# Side-chain substitutions in a minibinder against a Chloroflexota response regulatory domain

The target is a response regulatory domain-containing protein from unclassified Chloroflexota.

Target sequence: MVSLFLFWVEMRVVVFTGSRELSQNISLVLKMRWPELSLIEVSEAREAIELIHRQSPHVVILHFHPDAGDCPDLISQIRSFSDVPIIVLSKSQDVMDKVRVLEMGADDWIDPSSVPMEFIAKVNAILRRCPPTIITPSPLSSVAD

Starting binder sequence: DSFFNSEGLRRLAEDFQEYRERHGKKGDPEEYQAFVEKLKRKHGDFLSEEELRYLARLVFENQ

The two are predicted to dock like this:
């Protein structure tokens, strides 16, 4: 058994999507590796911005549709105030879509038709470079996460 | 063929959750090995045996 006092990590994730099924599947995959997952689904850009300010998530996942005009603008808006890791999730086969979102400031791109271990591995890699705050239990109060 | 096949993914995630509820983390090496063999038997139509072994290693990394 790992020591309960030293280290545990709450993983805070914001998912920007209009698909409840996609959000639920992302939660299933991430909870396998990070059982203390806090995932919030949003479908409106304004709400996403406010949530990122308020919650300081460890990762933001943006579901990108090739026909939607809002995702690159949302990336740019987030980058105006935050260095939060951004992963774009998209089935687009257009290499220029990938180039565009990376140029706007996304950190990585995942095809949802890939395997679950690729998704976990990419999130692990981001967290190694930008680790979450380590929370040590306090005898006087519960940790607010 | 899609990673986001909800039914296959849900069945797989339930087995990981069940194991974690019983053992906390990676747990006893013998139980962990039996769990990996269970995954290979139950989920071979969703992911290959190699992929399932790698997924389990990745899930319990640093635990």
């Amino acid at each position: 058994m790992v020591s309960l006092f030293l280290f545990w990590v709450e993983m805070r994730v914001v998912v920007f999507t209009g698909s409840r099924e996609l959000s639920q599947n992302i939660s299933l995959v991430l909870k396998m590796r990070w059982p203390e997952l806090s995932l919030i689904e949003v479908s409106e850009a304004r709400e996403a911005i406010e949530l990122i300010h308020r919650q300081s998530p460890h990762v933001v996942i943006l579901h990108f549709h090739p026909d939607a005009g809002d995702c690159p603008d949302l990336i740019s808006q987030i980058r105006s105030f935050s260095d939060v890791p951004i992963i774009v999730l998209s089935k687009s086969q257009d290499v220029m879509d990938k180039v565009r979102v990376l140029e706007m400031g996304a950190d990585d791109w995942i095809d949802p038709s890939s395997v679950p271990m690729e998704f976990i591995a990419k999130v692990n890699a981001i967290l190694r470079r930008c680790p979450p705050t380590i929370i040590t239990p306090s005898p006087l109060s519960s940790v607010a996460d | 063929d899609s990673f986001f096949n909800s039914e296959g993914l849900r069945r797989l995630a339930e087995d990981f959750q069940e194991y974690r509820e019983r053992h906390g983390k990676k747990g006893d090496p013998e139980e962990y090995q039996a769990f990996v063999e269970k995954l290979k038997r139950k989920h071979g139509d969703f992911l290959s045996e190699e992929e399932l072994r790698y997924l389990a290693r990745l899930v319990f990394e640093n635990q």

All structures and effects on binding described here are computed predictions, best read as informed estimates, and none has been measured.

## Helix 3 and neighbouring parts of the interface

The first mutant, L55P+N62S, is predicted to associate with the target far less readily than the starting design, which remains the running best. Binder L55, in helix 3, originally rests against target M117, while N62 in the C-terminal loop only grazes target R33. The mutant cannot be placed on the target with confidence, so its contacts are unknown. Proline lacks a backbone amide hydrogen and plausibly disrupts helix 3, although N62S may contribute.

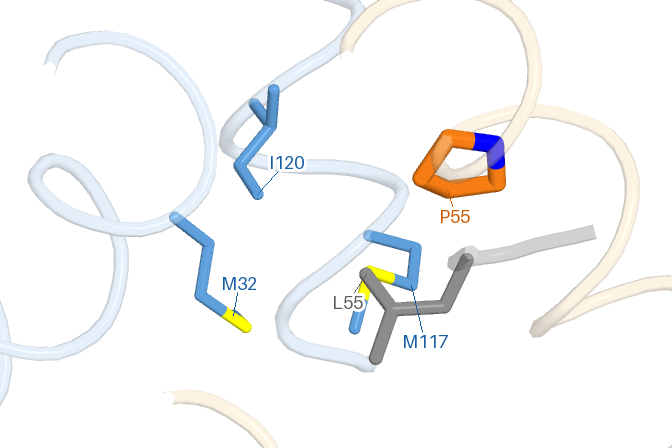
L55P near target M32, M117 and I120, with the old side chain in gray, the new one in orange and target residues in blue. Only one of the repeated predictions is pictured each time, with dashes for its possible hydrogen bonds; the text counts only contacts that most of the models share.

F4Y+K26R is probably a better binder, according to the prediction. In the binder's N-terminal loop, F4 lies against target L22 and P112, whereas tyrosine keeps P112 and meets K91 in place of L22. Its hydroxyl may suit this partly polar setting. Binder position 26 makes no lasting target contact with either side chain. Elsewhere, binder L12 gains target M32 and binder L9 loses target L28. Neither substitution is tested alone, and both are carried into the new running best.

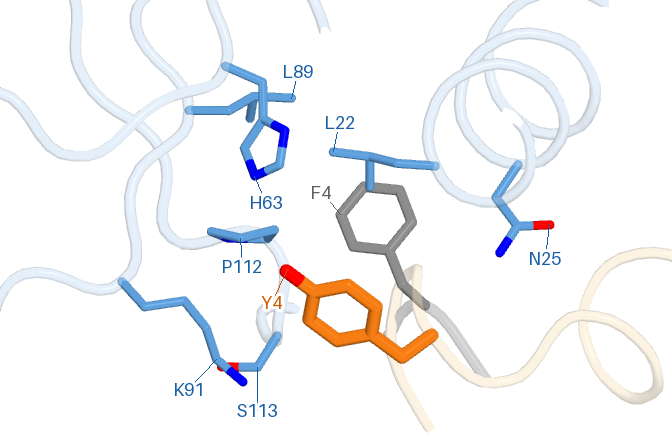
F4Y among target L22, K91, P112 and their neighbours.

With R20I+L58Y, modelled target engagement falls far below that of the running best, and the pair is dropped. Binder R20, in helix 1, hydrogen bonds to the backbone of target M32 and leans on target P35. Isoleucine keeps P35 but has no side-chain donor for the bond. In helix 3, tyrosine 58 retains the leucine's contact with target M117, adds A121 and forms a backbone hydrogen bond to target R33. The lost arginine bond or the bulk of the new ring could outweigh these gains.

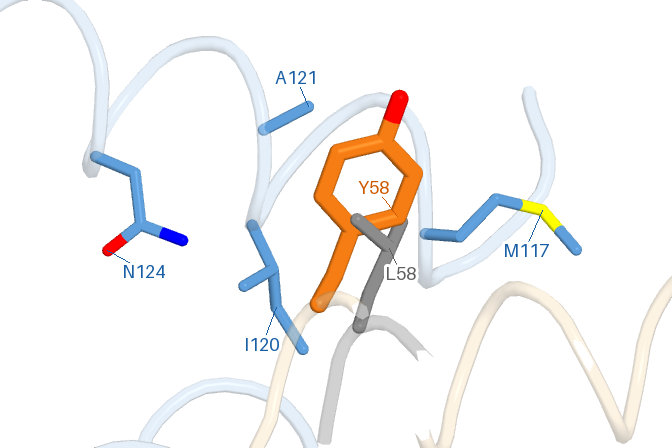
L58Y beside target M117, I120, A121 and N124.

Carrying L9F+L55Q, the binder is predicted to be severely impaired in binding, so the running best stands. Binder L9 in helix 1 had touched target N25 and V29, and L55 had covered target M117, but no reliable bound arrangement emerges for the mutant. Phenylalanine may crowd the first site, and glutamine brings a polar amide to the second. Both mutants that replace L55 fare badly, suggesting that this leucine matters, though each has a second substitution.

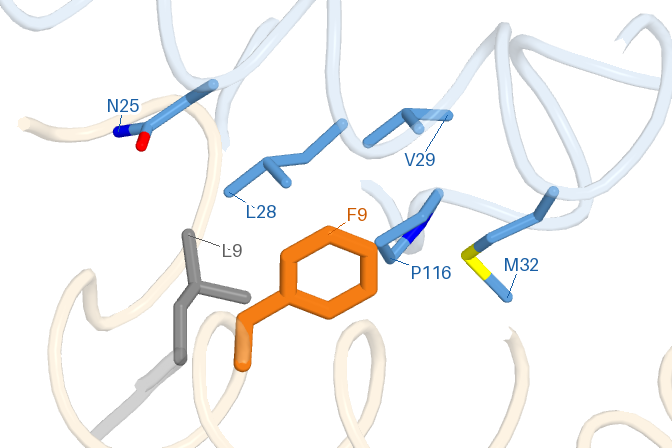
L9F with target N25, L28, V29, M32 and P116.

## The terminal loops and adjoining helices

In the presence of F3L+S6T, computed binding appears enhanced. At loop position 3, leucine gives up the phenylalanine's contacts with target L22 and V29 but still nestles against P112 and F119, and the binder backbone keeps its hydrogen bonds to target N25 and P112. In helix 1, threonine 6 preserves the serine's hydrogen bonds to target E21 and N25 and adds packing against N25, as its extra methyl group might allow. Binder L9 also reaches target P116. The credit cannot be divided, and both substitutions join the running best.

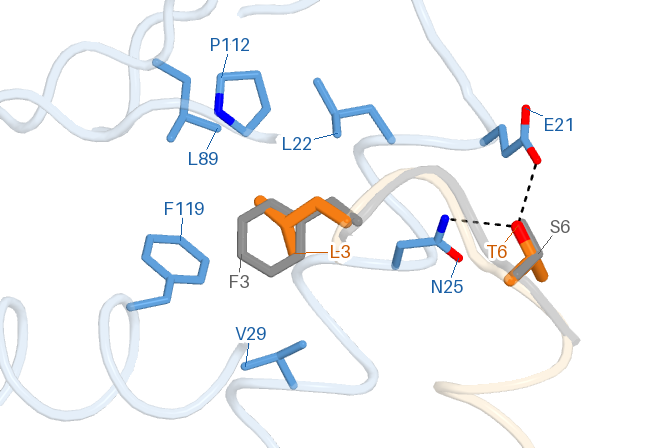
F3L and S6T with target E21, N25, P112, F119 and nearby residues.

The L12M+L58Y variant is expected to associate much less readily than the running best and is set aside. Methionine 12 in helix 1 touches target M32 just as leucine does. Tyrosine 58 again extends from target M117 to A121, and binder L3 picks up target V29. These contacts do not explain the decline. L58Y has now accompanied a large predicted loss with different partners, which casts suspicion on the bulky ring even when R20 is intact.

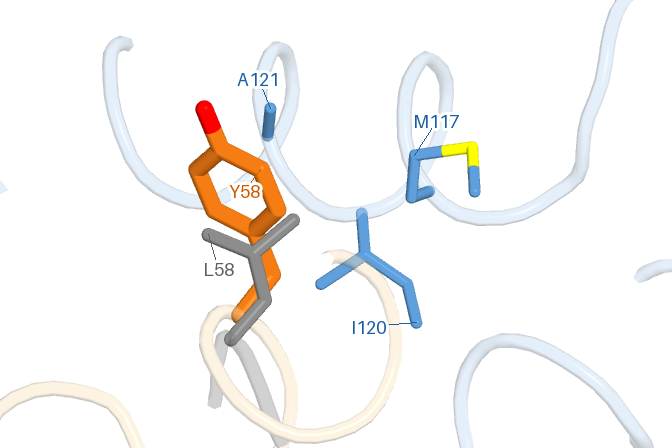
L58Y next to target M117, I120 and A121.

R10V+E61D is predicted to be a roughly neutral change and is not adopted. Binder position 10 in helix 1 only brushes target L28, and position 61 in the C-terminal loop only brushes target R33, both before and after substitution. Binder L9 loses target P116 at no evident cost. Removing one charge and shortening another side chain are presumably tolerated because both lie at the fringe of the interface.

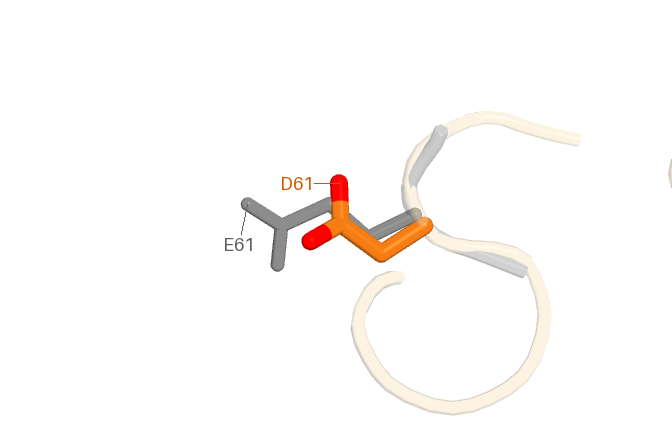
E61D, with no target residue close enough to be drawn.

The predicted effect of S2P+V59A on target engagement is an improvement. Binder S2 hydrogen bonds to the backbone of target S114 and touches V115. Proline forfeits that bond but lies along target S113, S114 and V115, and its ring may steady the binder's loop. In helix 3, alanine 59 largely withdraws from target M32, which valine had contacted. Binder L55 now reaches target M32 and P116, perhaps using the freed space, while binder L9 is off P116 and A13 loses M32. Both substitutions enter the running best.

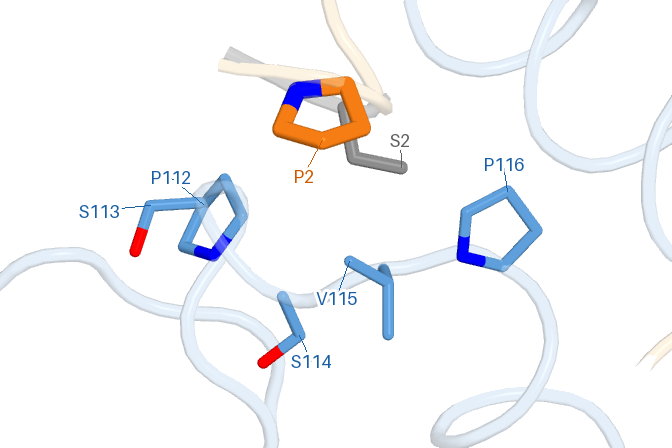
S2P alongside the target segment from P112 to P116.

## The surface around target M32

Carrying R10Y+F16Y, the binder is greatly impaired in modelled binding, and the running best is kept. Position 10 remains marginal to target L28. In helix 1, tyrosine 16 preserves the phenylalanine's contact with target M32 and adds a hydrogen bond to its backbone, but binder R20 loses its own bond to that backbone. Binder L58 also loses its bond to target R33, and L55 leaves target P116, although E51 gains target V115. The new hydroxyl may compete with R20, but an effect of R10Y cannot be excluded.

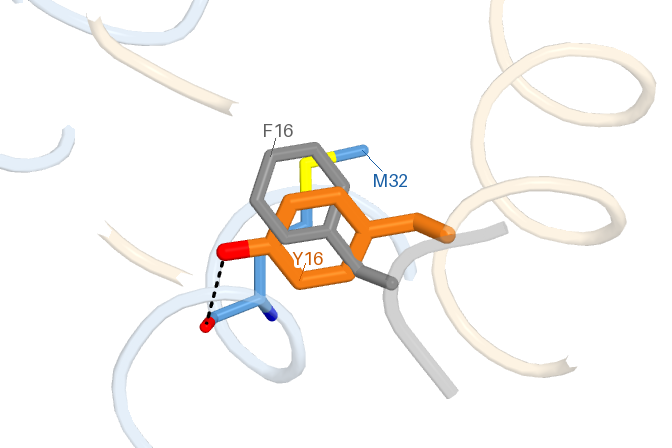
F16Y beside target M32.

In the presence of R20Y+A59L, predicted binding appears sharply diminished, and neither substitution is retained. Binder R20 had hydrogen bonded to the backbones of target M32 and R33, whereas tyrosine keeps only the contact with P35. Leucine 59, though larger than alanine, finds no stable target contact. Binder N62 gains hydrogen bonds to target R33 and L58 gains target I120, but L47 loses target V115 and P116, and L55 loses P116. As with R20I, a hydrophobic surface seems a poor replacement for the arginine's donors, though the leucine may also shift helix 3.

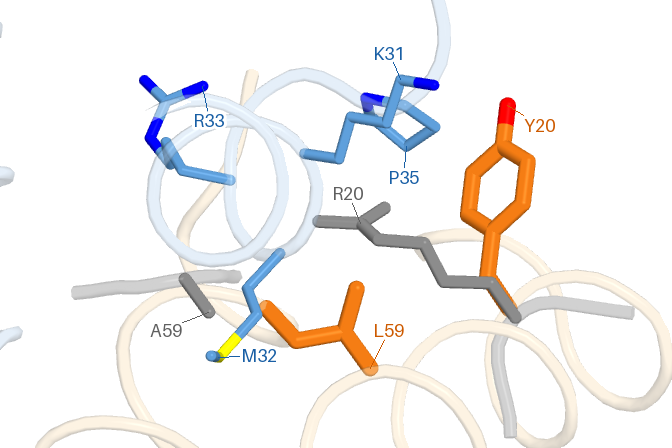
R20Y and A59L around target K31, M32, R33 and P35.

## The N-terminal loop and the start of helix 1

The P2G+Y4E variant is predicted to associate far less readily than the running best and is discarded. Glycine 2 merely skims the target loop that proline had rested on. Tyrosine 4, which in the running best touches target L22 and P112, gives way to a glutamate that keeps P112, loses L22 and forms a salt bridge with target K91. Among other shifts, binder D1 loses target S113 and L9 loses target L28. An exposed salt bridge may be too little to offset a more flexible, less hydrophobic loop.

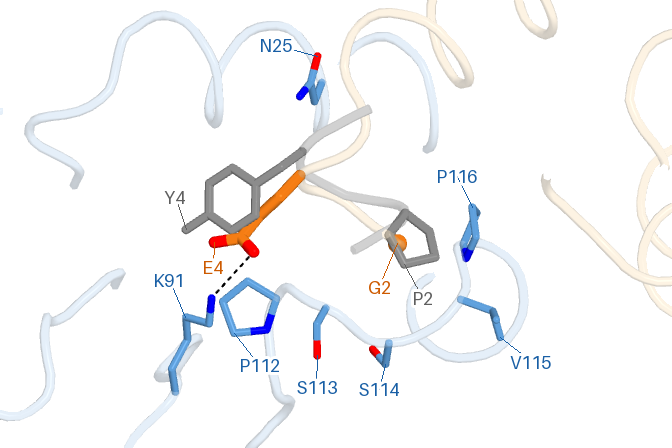
P2G and Y4E near target K91 and the segment from P112 to P116.

Y4L+L9I is probably neutral in its computed effect, leaving the running best in place. Leucine 4 retains target P112 but not L22, isoleucine 9 reproduces the leucine's contacts with target N25, L28 and V29, and binder L3 gains target S114. Position 4 therefore seems not to require an aromatic ring, and position 9 appears to accept another aliphatic side chain of the same size.

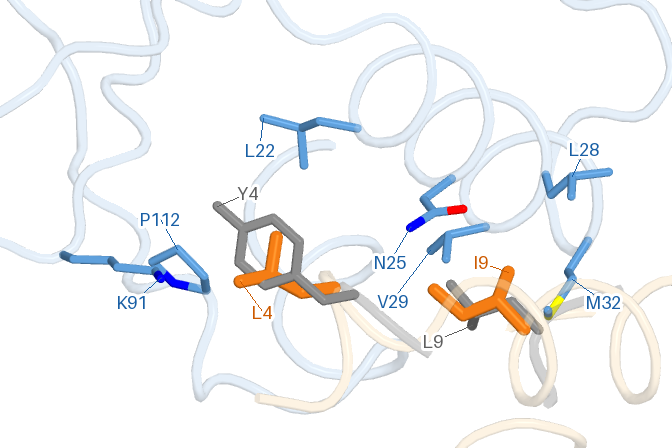
Y4L and L9I with target L22, N25, L28, V29, P112 and nearby residues.

With P2L+L12M, predicted target engagement is reduced relative to the running best, which is retained. Leucine 2 holds only target V115, giving up the proline's contacts with S113 and S114. Methionine 12 again keeps target M32, and binder L3 gains target L89. Proline's compact ring may fit this loop better than a longer side chain does. However, L12M appears in both this and an earlier unfavourable mutant, so it may share the responsibility.

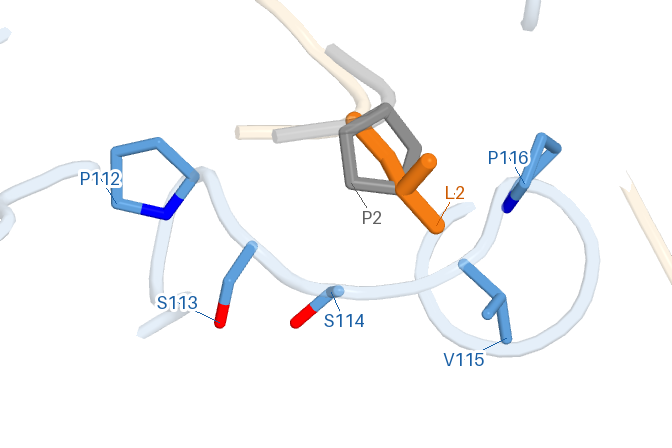
P2L beside target S113, S114, V115 and the flanking prolines.

Carrying L9W+L47I, the binder is expected to be heavily impaired in binding, and the pair is rejected. Tryptophan 9 leaves target N25, keeps L28 and V29, and spreads to M32, P116 and M117. Binder L47, in a loop before helix 3, had covered target V115 and P116, whereas isoleucine only grazes M117. Binder P2 also loses target S114 and V115, and L3 loses target F119. The large indole may wedge these loops away from the target, though isoleucine's different branching could contribute.

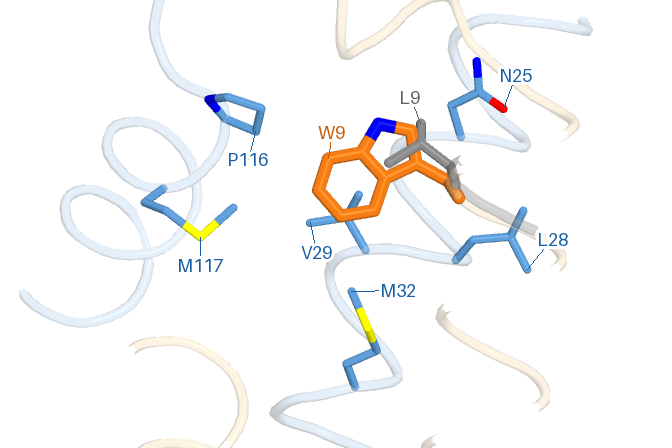
L9W among target N25, L28, V29, M32, P116 and M117.

## Helix 1 and the C-terminal loop

In the presence of R10T+E61T, modelled binding appears essentially unaffected, and the running best does not change. Threonine 10 is as peripheral to target L28 as arginine was. Binder E61 lightly touches target R33 and N124, while threonine grazes only R33. Binder L58 loses its backbone hydrogen bond to target R33, which suggests that this bond is dispensable, as both charges appear to be.

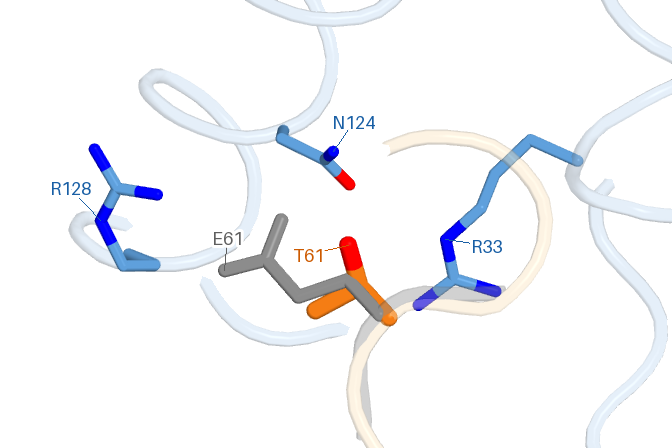
E61T near target R33, N124 and R128.

The A13V+E61Y variant is predicted to associate much less readily than the running best and is not carried forward. In helix 1, valine 13 adds target M32 to the alanine's contact with L28, while tyrosine 61 makes no persistent target contact. Binder P2 trades target S114 for P116 and E51 gains target V115, but L3 loses target F119 and L55 loses target P116. Valine may be too bulky here, and it favours helices less than alanine does. The tolerance of smaller residues at position 61 does not rule out harm from tyrosine.

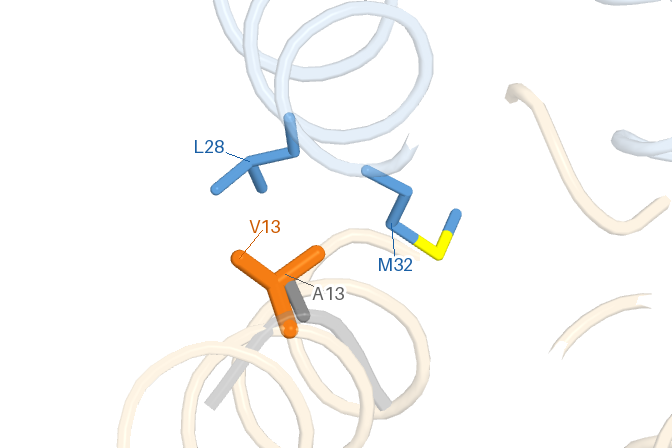
A13V against target L28 and M32.

## What the target wants from a binder

The best design overall combines S2P, F3L, F4Y, S6T, K26R and V59A. It is predicted to bind far better than the starting design, and its interface is modelled with confidence.

Final binder sequence: DPLYNTEGLRRLAEDFQEYRERHGKRGDPEEYQAFVEKLKRKHGDFLSEEELRYLARLAFENQ

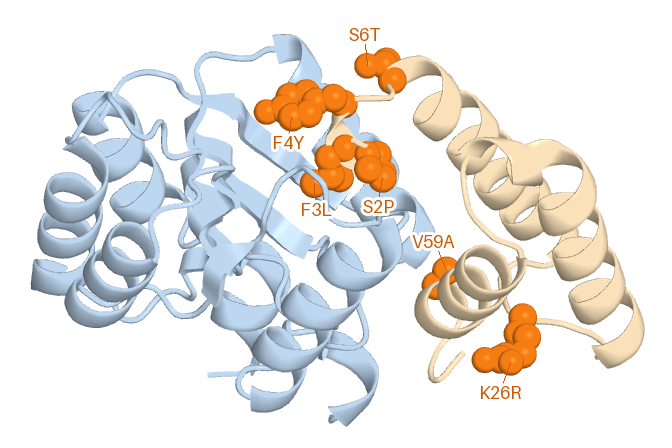
The final complex, with the target in pale blue, the binder in pale orange and side chains that differ from the start as orange spheres.

Because substitutions come in pairs, the preferences at individual positions are inferences. In the binder's N-terminal loop, the predictions favour proline at position 2 along target S113 to V115, leucine at 3 against target P112 and F119, and tyrosine or leucine at 4 over P112. At binder position 6 they favour a small hydroxyl side chain, threonine in the best design, bonding to target E21 and N25.

Along helix 1, the predictions favour leucine or isoleucine at position 9 against target N25, L28 and V29, alanine at 13 beside L28, and L12 and F16 over target M32. Arginine at binder position 20 supplies hydrogen bonds to the backbone of target M32 and R33. The hydrophobic target surface from V115 to M117 appears best covered by leucines at binder positions 47, 55 and 58, supported by E51 and Y54, with a small residue at 59. Binder positions 10 and 61 seem to tolerate small replacements.

The predictions argue against aromatic residues at binder positions 9 and 58, added bulk at 13 or 59, a hydroxyl on the ring at 16, and replacement of R20 or L55. They also disfavour glycine at 2 combined with glutamate at 4. A new hydrogen bond, salt bridge or wider footprint often comes with weaker predicted binding when established contacts are lost, so the favoured side chains are those that fit while leaving their neighbours' interactions intact.